Q: The target is a DUF2190 family protein from Alphaproteobacteria: MRNYIQKGDTLTFTSADPVTSGQGVVMNALFGIAATSAAANQPFEASVVGVFELPKVAGAIAPGAKVYWKADTANVTTTATGNKLIGAATEAAADTATTVRVRLNGSV

The starting nanobody is: QVQLQESGGGLVQAGGSLRLSCAVSGIAVDKANMYWYRQAPGKQRELVAIIWSEGGTNYADSAKGRFTISRDNTKNTVYLQMDNLKPEDTAVYYCNAWRGLRQYWGQGTQVTVSS

The two are predicted to dock like this:
């Protein structure tokens, strides 16, 4: 197939800011978890699908709930307004839980 | 690089007060969730207090009404004000933050409450 390039689970990006491995990164419509670290304007790899344990905002999150990335605080919320849809919670997260497990949907 | 440094621990009499500080570099304390944990000898580490990035707080039952978590965004520092201390509060206290998939921990500060 001449128009197939790659599976698309992990993509190469650049960012104007330095990136640390494990960091959530937003690239326009895409969201991923950096798999490598890079200086500003140097390429890095990011996983755009998969299940990740990410910090969340206050409050409980139900299993299967849609979750959004709040870029200014670098954490996961169930509030859609002003935030980027990144997938759904795979398990419940209690009110005081520090993280939520998220399946990244890989979509825009 | 994210670094957390606790200070303010020490020996205090029961009923006394201490204020712990966690100086943070590499992340802004108001752009992350910040946590205090403690670990007493022979016990599992337990959550004490949370200050969420948006400013809300949560406390373990053992800390409610006696401990107050706060932050100073200009000093990039998180505090734990501990009042009416009890011998059961004796532990190493740890500051904790998340960045992506990584957790960052301070080295801890010892709090000892004498009866």
């Amino acid at each position: 197939m001449r128009n197939y390039i790659q599976k698309g689970d992990t993509l190469t990006f650049t960012s104007a800011d330095p990136v640390t491995s494990g960091q959530g990164v937003v690239m326009n419509a895409l969201f991923g978890i950096a798999a490598t670290s890079a200086a500003a304007n140097q390429p890095f790899e990011a996983s755009v699908v998969g299940v990740f344990e990410l910090p969340k905002v206050a409050g409980a999150i139900a299993p299967g709930a849609k979750v959004y990335w709040k870029a200014d605080t670098a954490n996961v919320t169930t509030t859609a307004t002003g935030n980027k849809l990144i997938g759904a919670a795979t398990e419940a997260a209690a009110d005081t839980a520090t993280t939520v497990r998220v399946r990244l949907n890989g979509s825009v | 690089q994210v670094q957390l440094q606790e200070s303010g621990g020490g020996l205090v009499q029961a009923g006394g007060s201490l204020r712990l500080s966690c100086a943070v570099s590499g992340i802004a304390v108001d752009k992350a969730n910040m946590y205090w944990y403690r670990q007493a000898p022979g016990k599992q580490r337990e959550l004490v207090a949370i200050i969420w990035s948006e400013g809300g707080t949560n406390y373990a039952d053992s800390a409610k009404g006696r401990f107050t978590i706060s932050r100073d965004n200009t000093k990039n520092t998180v505090y734990l004000q501990m009042d009416n201390l009890k011998p059961e509060d004796t532990a190493v206290y740890y500051c904790n933050a998340w960045r992506g998939l990584r957790q960052y921990w301070g080295q801890g500060t010892q709090v000892t409450v004498s009866s």

Every structure and outcome here is computed, and none rests on a binding measurement.

With residues numbered sequentially along each chain, what does W52→S/S53→N in the binder's CDR2 do?

A: The starting design, our reference, has no reliable placement on the target, so neither old residue has contacts to describe. The variant comes out behind in the prediction. Its placement is also uncertain, leaving no structural explanation.

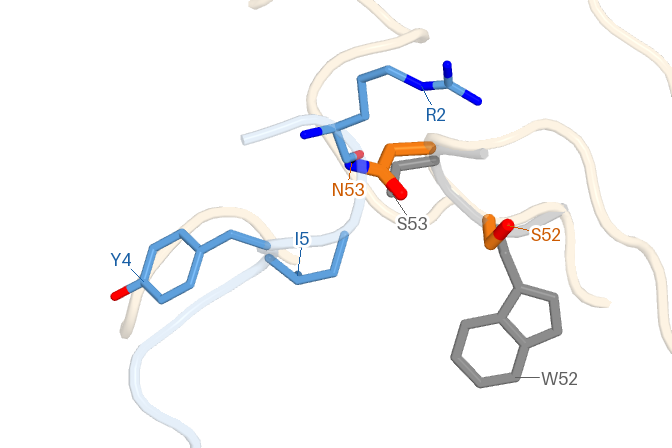
W52→S/S53→N near target R2, Y4 and I5, with the old binder laid onto the new pose, old side chains in gray, new ones in orange and target residues in blue. Each close-up shows one of several predicted models, with close polar atoms joined by dashes; the description keeps to bonds found in a majority of the models.

Q: What about N33→S/N58→D, in CDR1 and CDR2?

A: Neither asparagine can be assigned a partner. The prediction puts this pair behind the reference, still without a dependable binding mode.

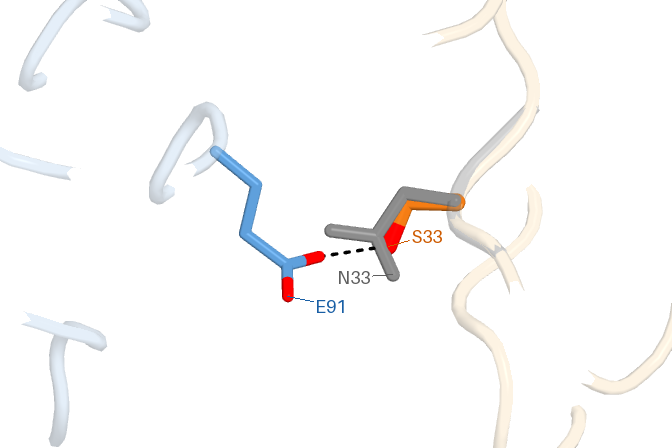
N33→S near target E91, with the old binder superimposed on the new pose.

Q: And K31→E/N33→Y, both in CDR1?

A: These swaps reverse a charge and add a ring at positions whose contacts are unknown. The variant comes out behind, and its pose is too uncertain to say why.

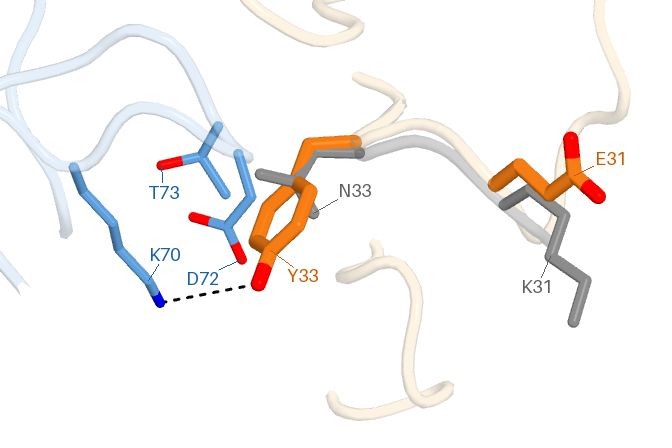
K31→E/N33→Y near target K70, D72 and T73, with the old binder overlaid on the new pose.

Q: How does W52→D/W98→R fare?

A: Two tryptophans without established contacts, in CDR2 and CDR3, give way to charged residues. This comes out ahead in the prediction and becomes the reference. A credible pose appears, with binder D52 lying against target V57 and A58 and hydrogen bonding to the A58 backbone, while binder R98 grazes target P55, T98 and T99. A short hydrogen bond acceptor plausibly suits that target loop better than a bulky ring, though the two swaps share the credit.

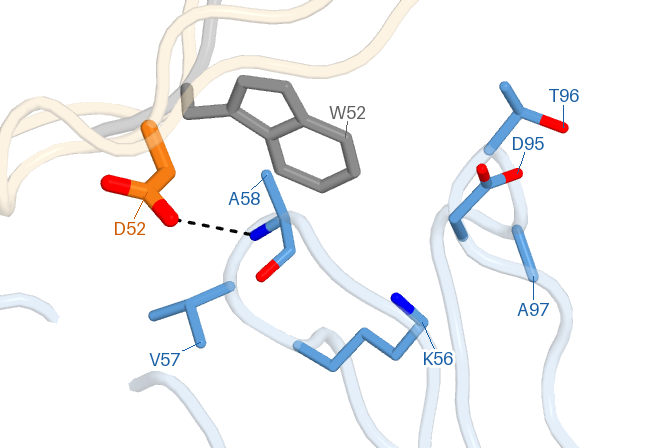
W52→D among target K56, V57, A58 and D95 to A97.

Q: What happens with L101→I in CDR3?

A: The leucine rests on target T20, G22 and Q23. Isoleucine comes out ahead and is carried forward. It packs against just T20 and G22 of those three, and neighboring binder R102 gains a hydrogen bond to target T20. Branching closer to the backbone may steady CDR3 in a shape that allows this bond.

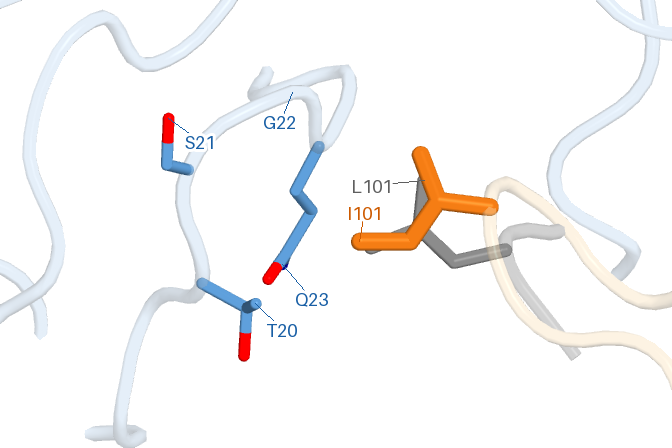
L101→I beside target T20, S21, G22 and Q23.

Q: Where does G56→D in CDR2 land?

A: The glycine only brushes target A58. With aspartate the design falls behind in the prediction. The same faint contact remains, so the interface offers no clear reason; perhaps CDR2 benefits from glycine's flexibility here.

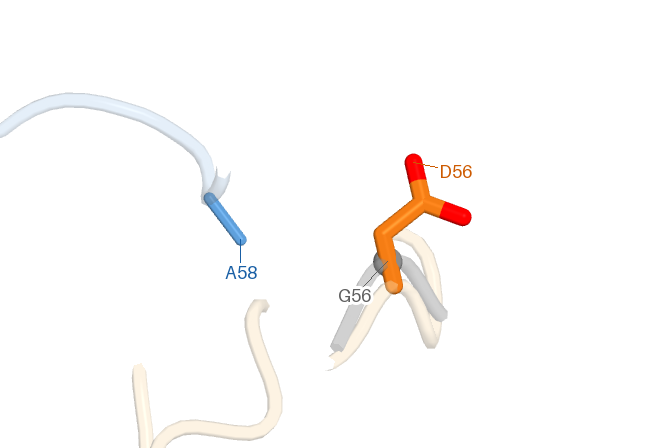
G56→D next to target A58.

Q: What of Y35→P/Y59→H?

A: Binder Y35 in CDR1 leans on target T98, and Y59 in CDR2 just reaches target T96. The variant comes out far behind and no longer docks convincingly. Proline removes both the ring and a backbone hydrogen bond donor, which could disturb the nanobody's strand, but its effect is not separated from the histidine's.

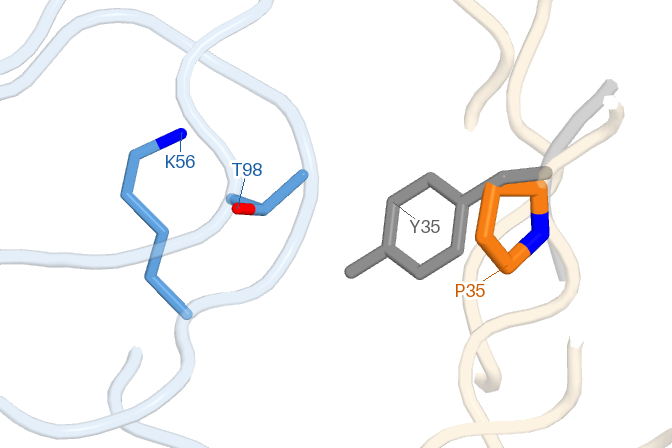
Y35→P with target K56 and T98.

Q: And D52→P/Y59→L, both in CDR2?

A: The aspartate sits against target V57 and A58 and bonds to the A58 backbone, while the tyrosine skims target T96. The prediction places this pair far behind, with no trustworthy pose. Proline cannot supply aspartate's side-chain hydrogen bond and may distort the loop, although the leucine could contribute too.

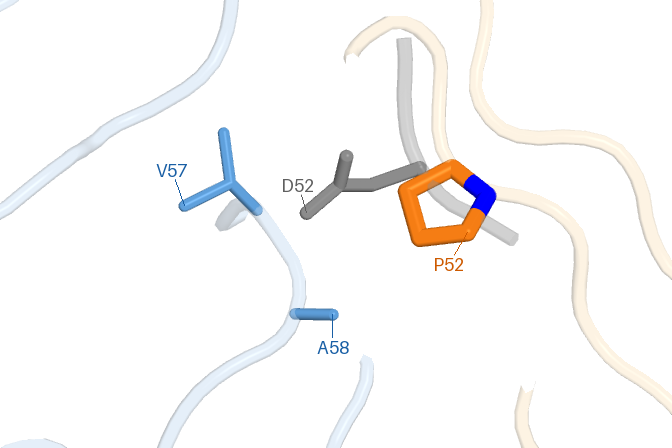
D52→P beside target V57 and A58.

Q: What does Y59→M do alone?

A: The tyrosine has only its marginal contact with target T96. Methionine comes out about level, so the reference keeps tyrosine. The new side chain touches target T96 just as lightly, and binder I101 picks up target Q23. Position 59 seems to contribute little to the interface.

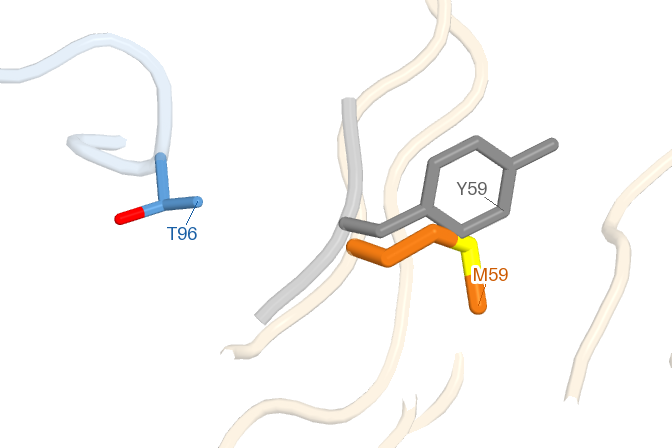
Y59→M near target T96.

Q: How about N58→S/R99→K?

A: In CDR2, N58 packs against target D95 and hydrogen bonds to its backbone. In CDR3, R99 bonds to the backbone of target D72 and rests on target T73. This variant comes out far ahead in the prediction, and both swaps enter the reference.

Binder S58 keeps the asparagine's contacts and adds bonds to the target's G59 backbone and D95 side chain, while binder K99 repeats the arginine's contacts. Elsewhere, binder I50 meets target A58, binder G100 forms a backbone-to-backbone bond with target A74, and binder E54 trades packing on target K70 for a bond to target T77. The shorter serine may let the surfaces settle closer, but the pair does not isolate it.

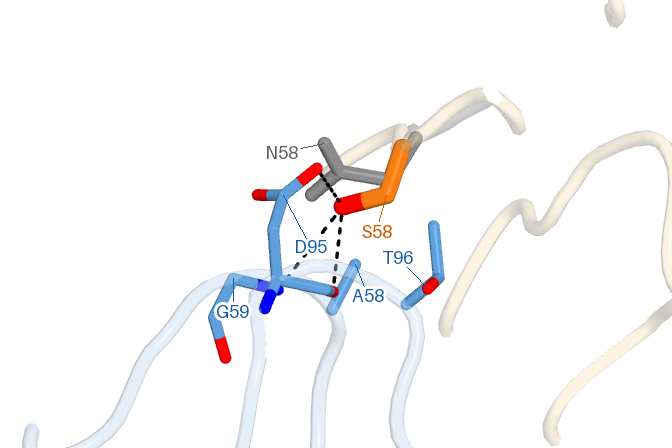
N58→S with target A58, G59, D95 and T96.

Q: What is the effect of G100→L in CDR3?

A: The glycine makes that backbone bond with target A74. Leucine leaves the design far behind. It packs against target Q23 and A74, but the backbone bond disappears, as do the links from binder I50, E54 and K99 to target A58, T77 and D72, respectively. Binder S53 gains a bond to target T73, and binder E54 returns to target K70. The added bulk probably shifts the binder out of its close fit.

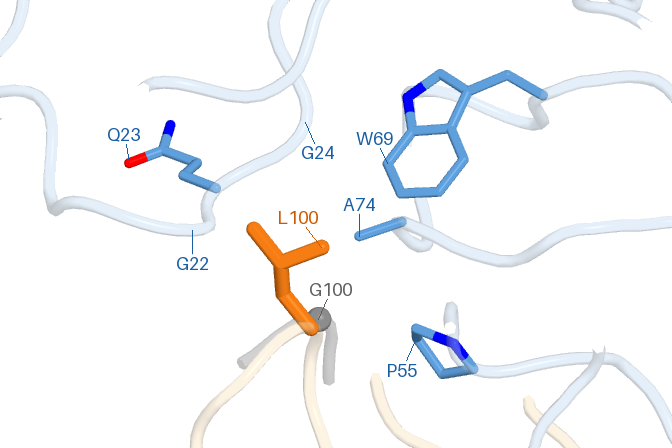
G100→L amid target G22, Q23, G24, P55, W69 and A74.

Q: And S58→G in CDR2?

A: The serine bridges two target loops by bonding to their G59 and D95. Glycine comes out behind in the prediction. Those bonds vanish, leaving glancing contact with target A58 and T96, and binder I50 loses its packing on target A58. This suggests that serine's hydroxyl matters and that small size alone is not enough.

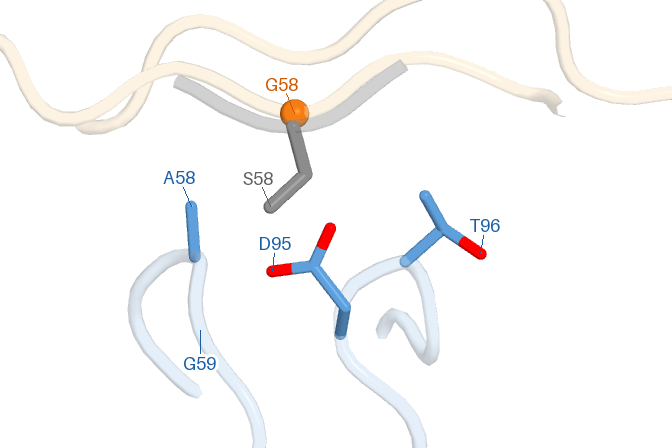
S58→G alongside target A58, G59, D95 and T96.

Q: How does D52→S/R102→G compare?

A: Binder D52 holds target V57 and A58, and R102 in CDR3 hydrogen bonds to target T20. Together the swaps come out far behind. Serine preserves the packing and the bond to the target's A58 backbone, whereas glycine makes no lasting contact. That points toward the lost arginine, but removing aspartate's charge could also be costly.

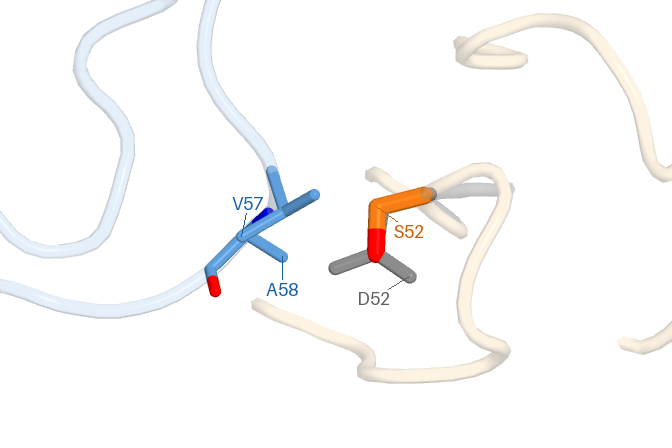
D52→S against target V57 and A58.

Q: What does S53→V do in CDR2?

A: The serine packs against target T73 and hydrogen bonds to target N75. In the prediction, valine ends up far behind. It contacts target K70 and T73 but cannot make the serine's bond. A branched, nonpolar side chain may crowd this polar patch.

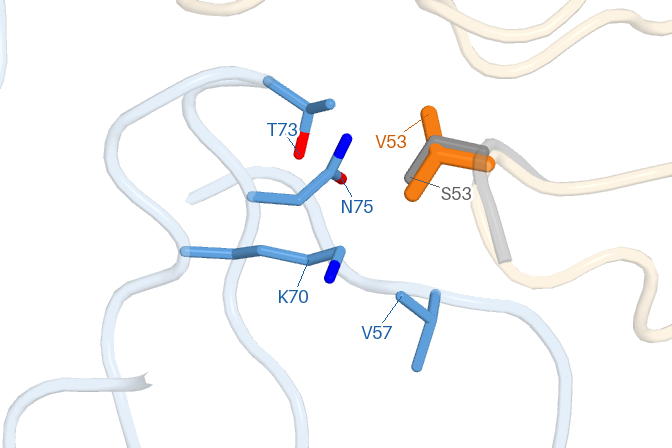
S53→V among target V57, K70, T73 and N75.

Q: And S53→G?

A: This replaces the same serine, with its contacts to target T73 and N75. Glycine comes out ahead and joins the reference. It hardly reaches target T73 and also lacks the bond to target N75, so losing that bond cannot by itself explain valine's result.

Binder K31 now packs against target D72, and binder E54 gains packing on target K70 and a bond to target T79. In exchange, binder D52 and E54 stop packing on target A58 and V57, respectively. Removing the side chain seems to give its neighbors room to rearrange.

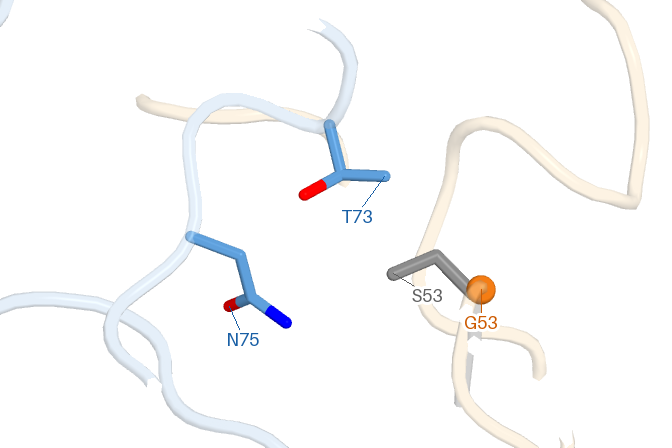
S53→G near target T73 and N75.

Q: Where does D52→L stand?

A: The aspartate now rests on target V57 and still bonds to the backbone of target A58. Leucine comes out far behind in the prediction, and the binder loses its defined placement. Leucine branches much as aspartate does but cannot hydrogen bond through its side chain, so this single swap argues for polarity here.

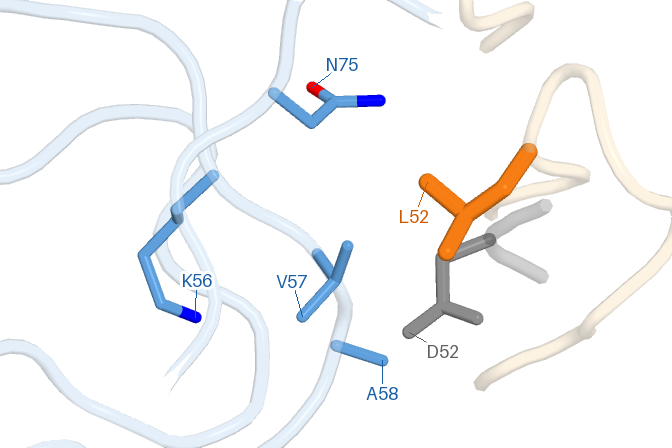
D52→L with target K56, V57, A58 and N75.

Q: What happens with Y35→T/Y59→K?

A: Binder Y35 lies against target T98, and binder Y59 lightly touches target D95 and T96. The pair comes out behind the reference. Threonine has no consistent contact and lysine stays peripheral, although binder D52 and S58 gain packing on target A58 and T96, respectively. Since position 59 tolerates methionine, the missing ring at 35 is the likelier cause, without clearing the lysine.

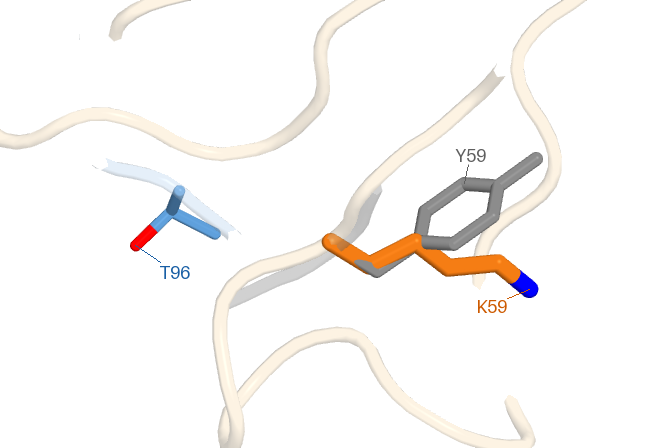
Y59→K beside target T96.

Q: How about E54→R/R102→N?

A: In CDR2, E54 packs against target K70 and bonds to target T77 and T79; in CDR3, R102 bonds to target T20. The prediction has this variant behind. The new arginine keeps the bond to target T79 and meets target V57, but lets go of the glutamate's other two partners. The asparagine finds no stable contact. A positive charge near target K70 and the lost CDR3 bond may both count against it.

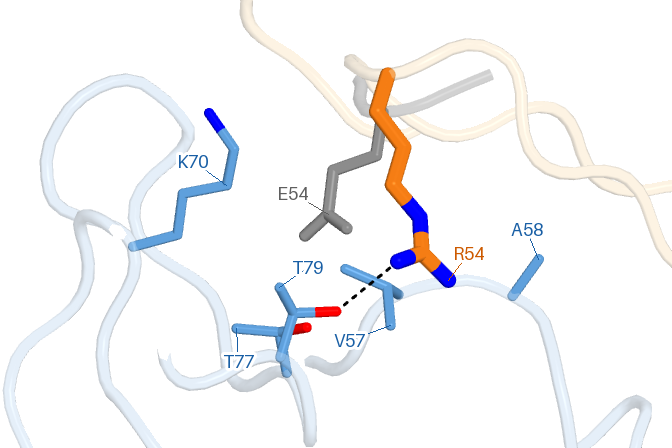
E54→R among target V57, A58, K70, T77 and T79.

Q: And D52→G/Y59→N?

A: The aspartate engages target V57 and the A58 backbone, while the tyrosine grazes target D95 and T96. This variant comes out far behind. Asparagine keeps those light contacts, but glycine merely brushes target A58. Binder E54 also leaves target K70, T77 and T79 for target V57. The aspartate may therefore help position the rest of CDR2, though both swaps could play a part.

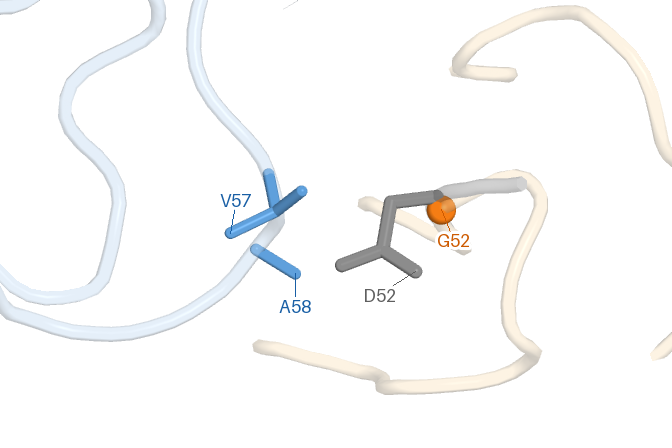
D52→G next to target V57 and A58.

Q: Which design is best overall?

A: The one carrying W52→D/S53→G/N58→S/W98→R/R99→K/L101→I. It comes out far ahead of the start in the prediction, with a confidently modelled interface.

Its sequence is: QVQLQESGGGLVQAGGSLRLSCAVSGIAVDKANMYWYRQAPGKQRELVAIIDGEGGTSYADSAKGRFTISRDNTKNTVYLQMDNLKPEDTAVYYCNARKGIRQYWGQGTQVTVSS

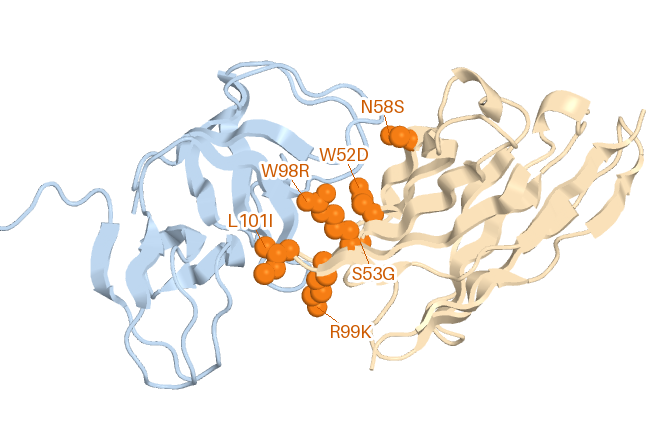
The whole final complex, with the target in pale blue, the binder in pale orange and side chains that differ from the start as orange spheres.

Q: What does this target want from a binder?

A: The predictions favor a close, largely polar fit with hydrogen bonds to the target's backbone. In CDR2, that means a short polar residue at 52, preferably aspartate, for target A58, and serine at 58 to bridge target G59 and D95. Glycine at 53 appears to help glutamate at 54 reach target K70, T77 and T79.

In CDR3, they favor glycine at 100 against the backbone of target A74, isoleucine at 101 on target T20, G22 and Q23, and probably arginine at 102 for its bond to target T20. Binder R98 packs against target P55, and either lysine or arginine at 99 reaches the backbone of target D72.

In CDR1, a ring at 35 over target T98 seems worth keeping. Binder K31 forms a salt bridge with target D72, and binder N33 bonds to the target's N75 and K56 backbone. Framework L47 and CDR2 I50 add nonpolar packing on target T96. No single swap tests these supporting contacts.

The predictions disfavor added bulk at binder positions 53 and 100, leucine at 52, aspartate at 56 and loss of the hydroxyl at 58. Paired swaps also cast doubt on proline at 35 or 52, glycine at 52 and a positive charge at 54. On this surface, extra nonpolar packing is predicted to be a poor trade when it displaces backbone hydrogen bonds.